The target is a DUF2190 family protein from Alphaproteobacteria, or possibly one domain of it: MATNYVQEGKALNYTPSGADVSSGDFVLIGTIGGVAKTNIADGKTGAVHVTGVFSVPKASGAVTQGAKLYWNSTNSNLTTTASGNTIVGVAAEAAASGDANVKLLLNVGL

The starting design is a 78-residue minibinder: GPKPPDRPLTDLERQRHMKEYRKREEEAVAAAKKKESASERMAILMPAMESIREDGERSGVGAPVAIMDAMITIVANQ

Modelled complex:
Amino acid sequence: MATNYVQEGKALNYTPSGADVSSGDFVLIGTIGGVAKTNIADGKTGAVHVTGVFSVPKASGAVTQGAKLYWNSTNSNLTTTASGNTIVGVAAEAAASGDANVKLLLNVGL
Amino acid sequence: GPKPPDRPLTDLERQRHMKEYRKREEEAVAAAKKKESASERMAILMPAMESIREDGERSGVGAPVAIMDAMITIVANQ
């Protein structure tokens, strides 16, 4: 193990500002997409998953497997539209136009 | 109409409100889908849509158009 090793990098510490975060919520840590592991009260530090596949709300429109997914902070959902949004991963599976959620593979295909 | 907040929402505050509005949309759509006629579905969906719009304006989210469009689509496609 390298002497500068810190941790495996599957989760990061995160401290929300402005509101509580619930377990399973998507969050942006700067430009890193994550999913809260637990409930995290406003101003407290908790763990956020930064790898894995999670069901996250999406905009209308069909999504093919492997499509790039971007977080739209205005609508609080994933979209395939890059402009104005933050790339956070790819679709682990296809999703139909009317599906409310898509399976996001976090931080892959950036 | 509703009075907007004194300051812009943070992204997390917006997300909390949008999560609530999605839940209310899901509940209204489920109730409306049990109805046979467009008139009965409209009677459930229109008050829910107006309530969400008003709360979105009050909270500072604005009209959550994506959620409201889903409700309109349910009525229109009967």

The site combines strands and loops of the target, including the stretch from Y14 to V27, the segment around P57, and the run from W71 to N77. The binder initially meets it with its first helix, through L12, R14, Q15, R16, M18, K19 and R22. Every structure here is a computed model, and every gain, loss or tie in binding comes from calculation rather than experiment.

## Design 1: L12K and Q15R

Do L12K and Q15R make this a better binder? No, the prediction is a far worse one. In the starting design, the binder's L12 rests against the target's P16 and V21, while its Q15 hydrogen-bonds to the backbone of target F26 and lies against W71 and S76. The variant cannot be placed reliably on the target. A charged lysine probably suits the nonpolar patch poorly, and arginine may be too long for glutamine's place, but either edit could be responsible.

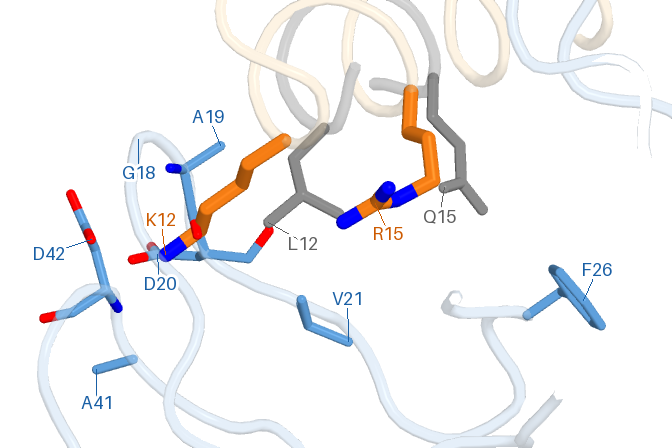
L12K and Q15R laid onto the earlier pose, with old side chains in gray, new ones in orange, and target residues, including V21 and F26, in blue. Dashes in these pictures mark polar contacts in a single prediction; some don't hold up in repeat predictions, and the text doesn't count them.

## Design 2: R22N

Does R22N impair binding to the target? Yes, predicted binding is severely impaired. The binder's R22 lies along target P57 and hydrogen-bonds to the backbone of N75 and S76. With asparagine, no dependable bound arrangement emerges. Asparagine can form hydrogen bonds too, but it probably lacks the reach to span these partners.

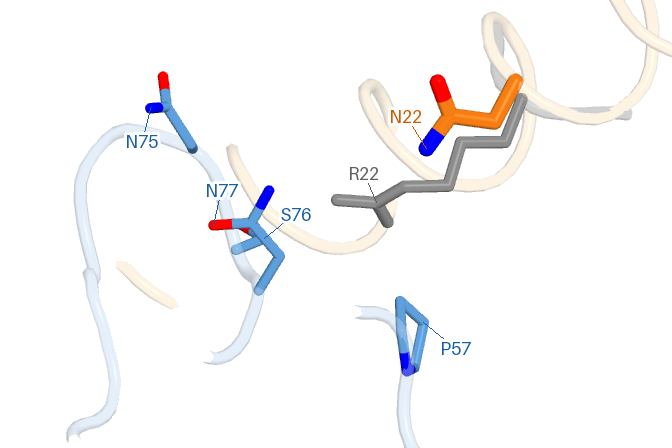
R22N laid onto the earlier pose, beside target P57, N75 and S76.

## Design 3: R16F and K19E

Does the variant with R16F and K19E bind less well than the best design so far? Yes, it is expected to bind much less well. The binder's R16 normally leans on target A19, and its K19 forms a salt bridge with target D25. After the edits, the model cannot settle on a complex. Glutamate would put a negative charge opposite that aspartate, a plausible cause, although the phenylalanine may also contribute.

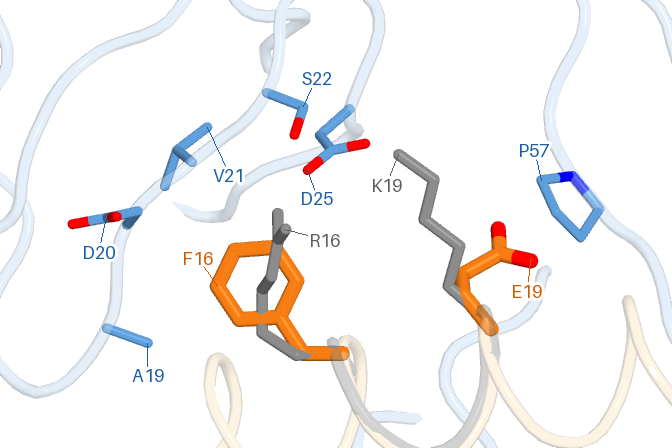
R16F and K19E laid onto the earlier pose, near target A19, D20 and D25.

## Design 4: R16E

Does R16E alone make a better binder? No, a far worse one is predicted. The arginine that touches target A19 is gone, and the binder's position becomes uncertain. The target's acidic D20 and D25 are nearby, so this region probably prefers a positive side chain. That reading also fits the earlier phenylalanine variant.

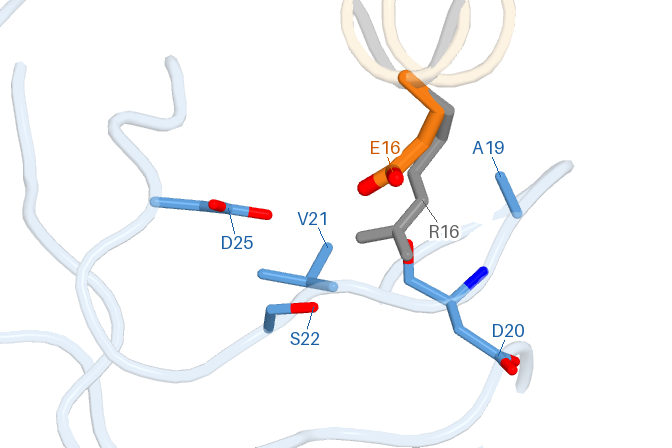
R16E laid onto the earlier pose, near target A19, D20 and D25.

## Design 5: M18N and E25M

Do M18N and E25M impair binding? No, they improve predicted binding. The binder's M18 simply rests against target N75 and S76, whereas N18 stays against S76, hydrogen-bonds to it, and also bonds to the backbone of T74. A short amide seems well matched to this polar surface. Binder position 25 has no lasting contact with the target before or after.

Elsewhere, the binder's third helix engages, with V65 meeting target N75 and I72 meeting S60, while binder R22 loses its bond to the N75 backbone. The contacts point toward N18, but an indirect effect of M25 cannot be excluded. Both edits are carried forward in what is now the best design so far.

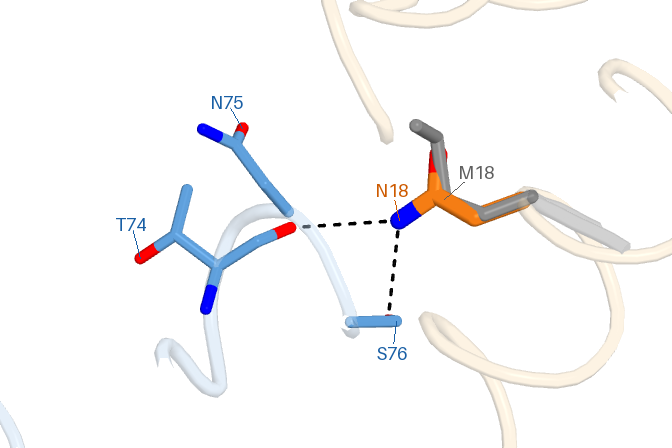
M18N beside target T74, N75 and S76.

## Design 6: N18W and V65G

Does the variant with N18W and V65G bind less well than the best design so far? Yes, much less well in the model. The binder's W18 still bonds to the backbone of target T74 and lies against N75 and S76, but the hydrogen bond to S76 is gone. G65, having no side chain, gives up valine's contact with target N75.

Binder R14 also shifts its bond from target T74 to S73, and binder I72 leaves S60, with gains at binder R22 and T73 evidently not compensating. The bulky ring may displace its neighbors, or glycine may loosen the third helix.

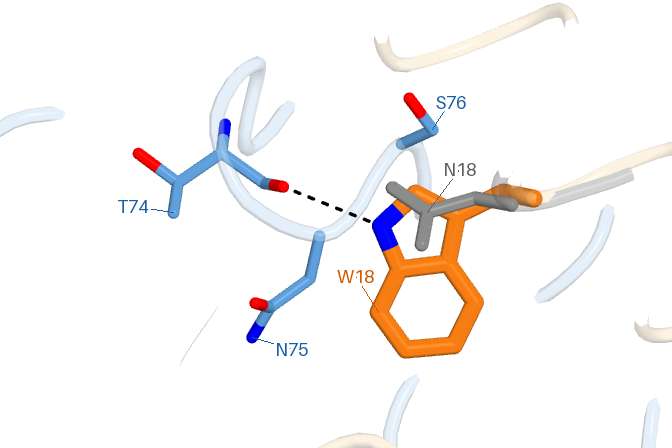
N18W beside target T74, N75 and S76.

## Design 7: R14A

Does R14A make a better binder? No, it is computed to be far worse. The binder's R14 lies against target T74 and hydrogen-bonds to its backbone, while alanine only grazes S73 and S76. A new bond from the backbone of binder Q15 to target S76 does not make up the difference. The long arginine appears to help fasten this target loop.

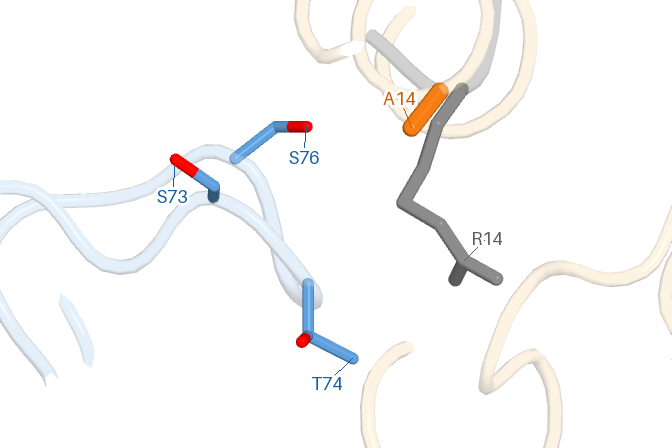
R14A near target S73, T74 and S76.

## Design 8: V65S

Does V65S impair binding? No, binding is predicted to improve. Serine touches target N75 just as valine does, so the visible gains lie elsewhere. The binder's D69 now hydrogen-bonds to both the side chain and backbone of target S60, and binder R22 recovers its bond to the N75 backbone.

A small, polar side chain may let the third helix settle more favorably against the target. V65S joins M18N and E25M in the best design so far.

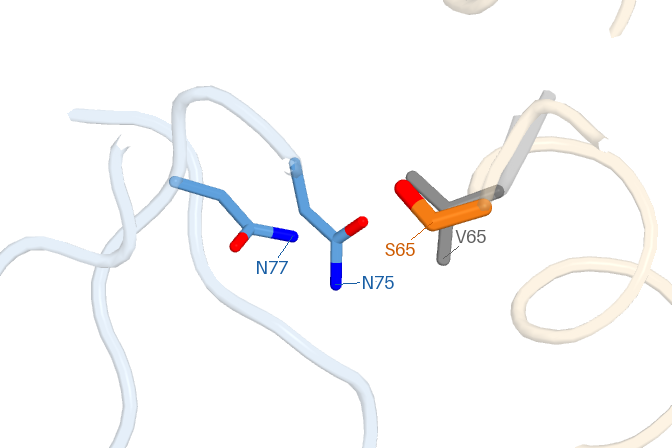
V65S beside target N75 and N77.

## Design 9: S65T

Does the S65T variant bind less well than the best design so far? Yes, the model has it binding less well. Threonine keeps the contact with target N75, but binder D69 loses its bonds to S60, and binder T73 loses a contact with target G98. Threonine has serine's hydroxyl but branches like valine, which suggests that a hydroxyl is not enough and that bulk near the backbone matters.

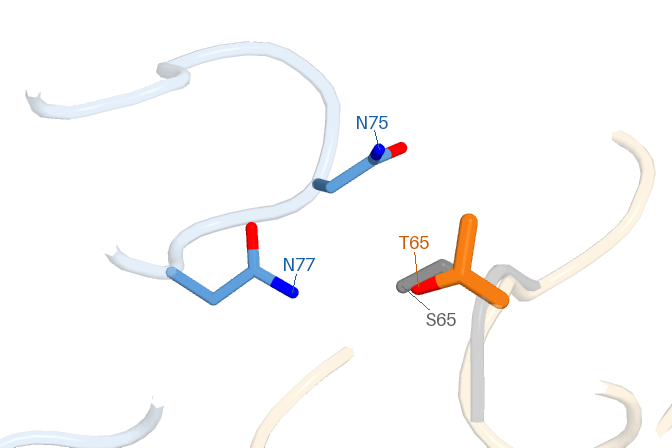
S65T beside target N75 and N77.

## Design 10: D69E

Does D69E make a better binder? No, the prediction is essentially no different. Glutamate preserves aspartate's hydrogen bonds to the side chain and backbone of target S60, and also nestles against A59 and S60. Either acid seems able to serve here. The added contact brings no clear benefit, so the binder keeps D69.

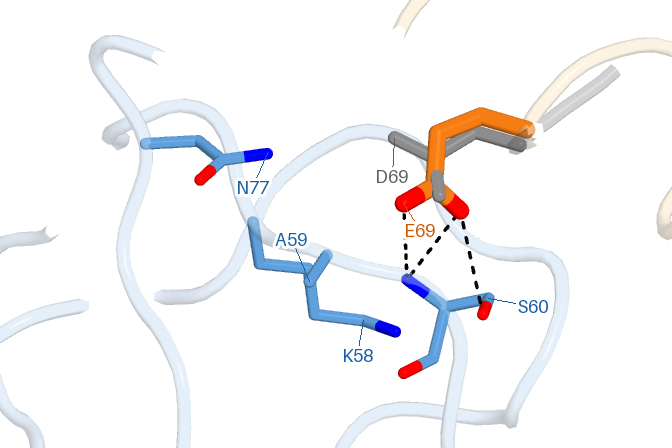
D69E beside target A59 and S60.

## Design 11: E13Q

Does E13Q impair binding? No, predicted binding is left about as it was. The binder's E13 only brushes target G18 and A19. Glutamine, whose amide can donate a hydrogen bond, bonds to the backbone of G18 and rests against it, while binder R16 gains contact with target D20. The contacts do not explain why this yields no advantage, and the edit is not kept.

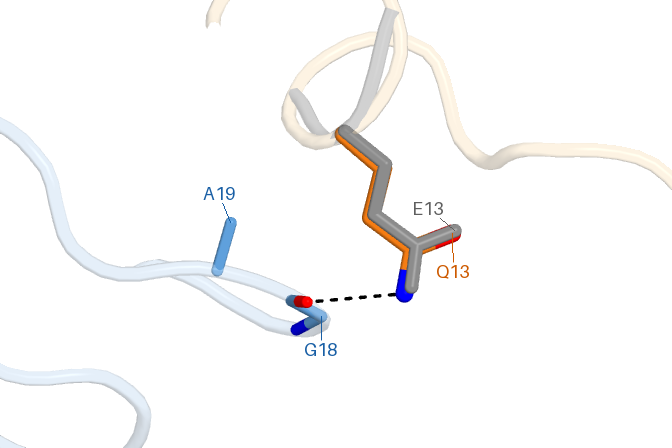
E13Q beside target G18 and A19.

## Design 12: R14Q and N18Q

Does the variant with R14Q and N18Q bind less well than the best design so far? Yes, it is expected to bind far less well. Both glutamines keep their predecessors' hydrogen bonds to the backbone of target T74. The binder's Q18, however, lies against N75 and S76 without bonding to S76, and binder T73 leaves target G98.

These are modest changes for so large a drop. The longer amide at 18 may fit poorly, or the charge at 14 may be missed, and this design cannot tell them apart.

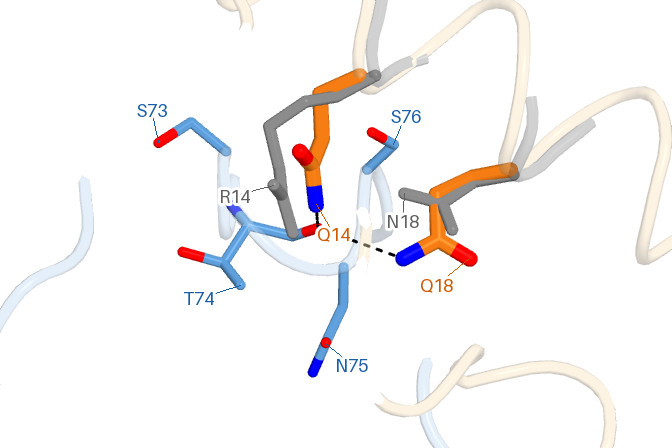
N18Q and R14Q beside target S73, T74, N75 and S76.

## Design 13: N18F and S65K

Do N18F and S65K make a better binder? No, a much worse one, by prediction. The binder's F18 covers target N75 and S76, but its ring cannot supply asparagine's hydrogen bonds to T74 and S76. K65 loses serine's hold on target N75.

The bonds from binder R22 to the N75 backbone and from binder D69 to S60 also disappear, although binder K19 gains one to target S22. Both edits add bulk where compact polar groups seem to fit, and either could drive the loss.

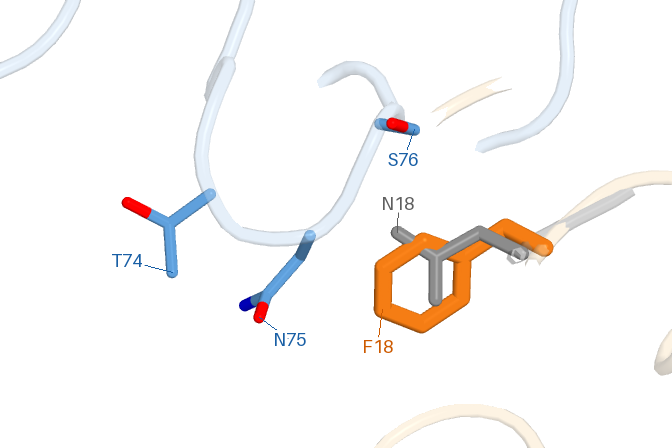
N18F beside target T74, N75 and S76.

## Design 14: N18H and R22P

Do N18H and R22P impair binding? Yes, modelled binding is badly impaired. The edits replace the binder's N18 and R22, which together grip target T74, N75, S76 and P57, and no trustworthy complex results. Proline lacks arginine's reach and tends to break a helix. Since changing R22 alone is already very costly, this design says little about histidine at 18.

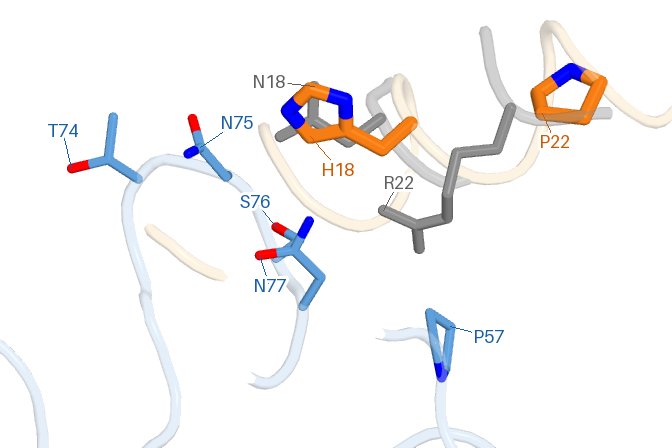
N18H and R22P laid onto the earlier pose, near target P57, T74, N75 and S76.

## Design 15: S65E and D69E

Does the variant with S65E and D69E bind less well than the best design so far? Yes, it is predicted to bind less well. The binder's E65 keeps contact with target N75 and adds a hydrogen bond to N77. Its E69 lies against A59 and S60 and bonds to the S60 backbone, but no longer to that side chain, and binder T73 leaves target G98. Because D69E alone is neutral, the cost probably comes from the larger residue at 65 or from pairing the two acids.

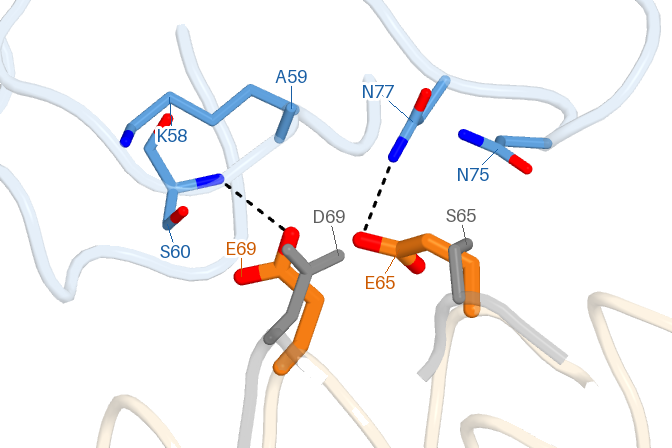
D69E and S65E near target A59, S60, N75 and N77.

## Design 16: T10N and L12M

Do T10N and L12M make a better binder? No, the calculation gives a worse one. In the loop before the first helix, the binder's T10 only skims target S17 and G18, whereas N10 hydrogen-bonds to the S17 backbone. Meanwhile, M12 trades leucine's firm seat on target P16 and V21 for glancing contacts with Y14, S17, A19, V21 and V27. The looser nonpolar fit may outweigh the new bond, though neither edit is tested alone.

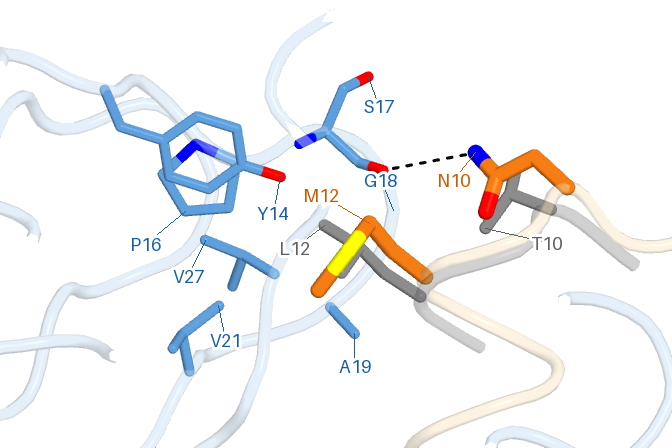
L12M and T10N near target P16, S17, G18 and V21.

## Design 17: R16P

Does R16P impair binding? Yes, predicted binding suffers greatly. In the best design so far, the binder's R16 touches target A19 and hydrogen-bonds to the backbone of D20. With proline, the model finds no convincing placement. Like the other replacements here, proline removes the positive charge, and it may also kink the first helix.

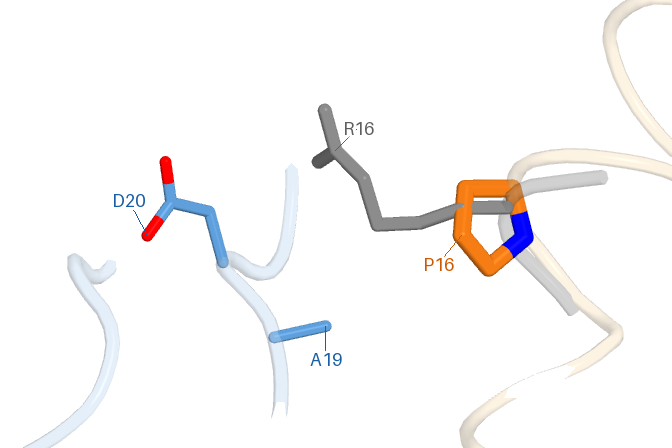
R16P laid onto the earlier pose, beside target A19 and D20.

## Design 18: L12F and D69P

Does the variant with L12F and D69P bind less well than the best design so far? Yes, far less well according to the model. The binder's F12 presses against target Y14, A19, V21 and V27 but leaves P16, while P69 abandons aspartate's bonds to target S60.

Binder Q15 gains contacts with target D25, F26 and S76, yet binder K19 loses its salt bridge to D25, R16 leaves A19, and T73 leaves G98. The larger ring may shift the first helix, and proline may distort the third.

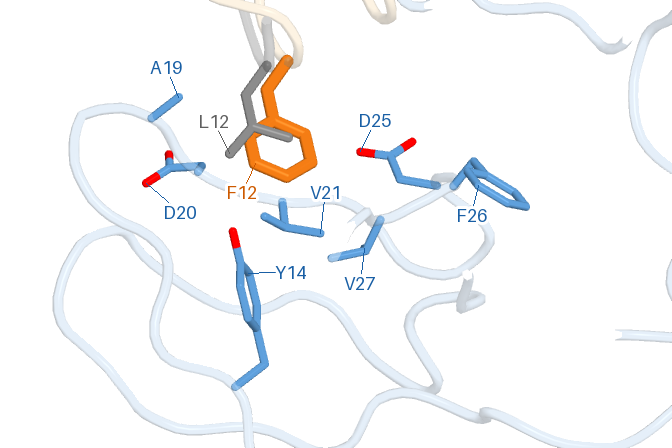
L12F near target Y14, A19, V21 and V27.

## What the target favors

The best design overall is design 8, which carries M18N, E25M and V65S. Its modelled interface is a confident one, and it is predicted to bind far better than the starting design.

Its sequence is: GPKPPDRPLTDLERQRHNKEYRKRMEEAVAAAKKKESASERMAILMPAMESIREDGERSGVGAPSAIMDAMITIVANQ

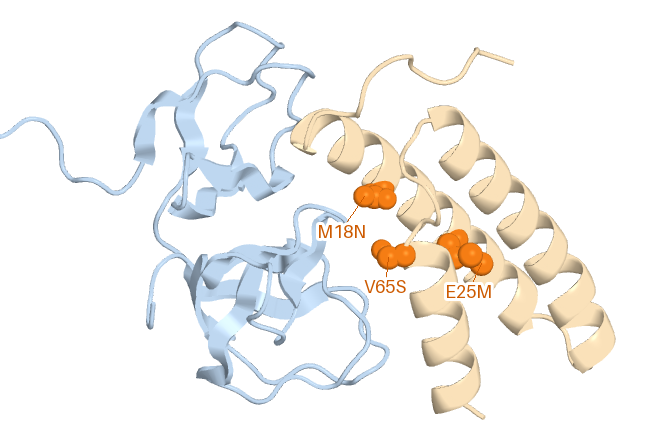
The final complex, with the target in pale blue, the binder in pale orange, and side chains that differ from the start as orange spheres.

The predictions favor a first helix that presents long, positive side chains: R14 to target T74, R16 to A19 and D20, and R22 to P57, N75 and S76. Replacing any of these arginines alone is very costly. They also favor a short amide at binder position 18, bonding to target T74 and S76, a leucine at 12 against P16 and V21, a glutamine at 15 bonding to the F26 backbone, and a lysine at 19 opposite D25. The evidence for these four comes only from paired edits.

On the binder's third helix, the predictions favor a small, unbranched serine at 65 beside target N75 and either acid at 69 to bond with S60, supported by binder I72 against S60 and T73 against G98. They disfavor acids at binder positions 16 and 19, bulkier residues at 12, 18 and 65, and proline within either contacting helix. An extra contact is no guarantee of stronger predicted binding, especially when it comes at the expense of existing ones.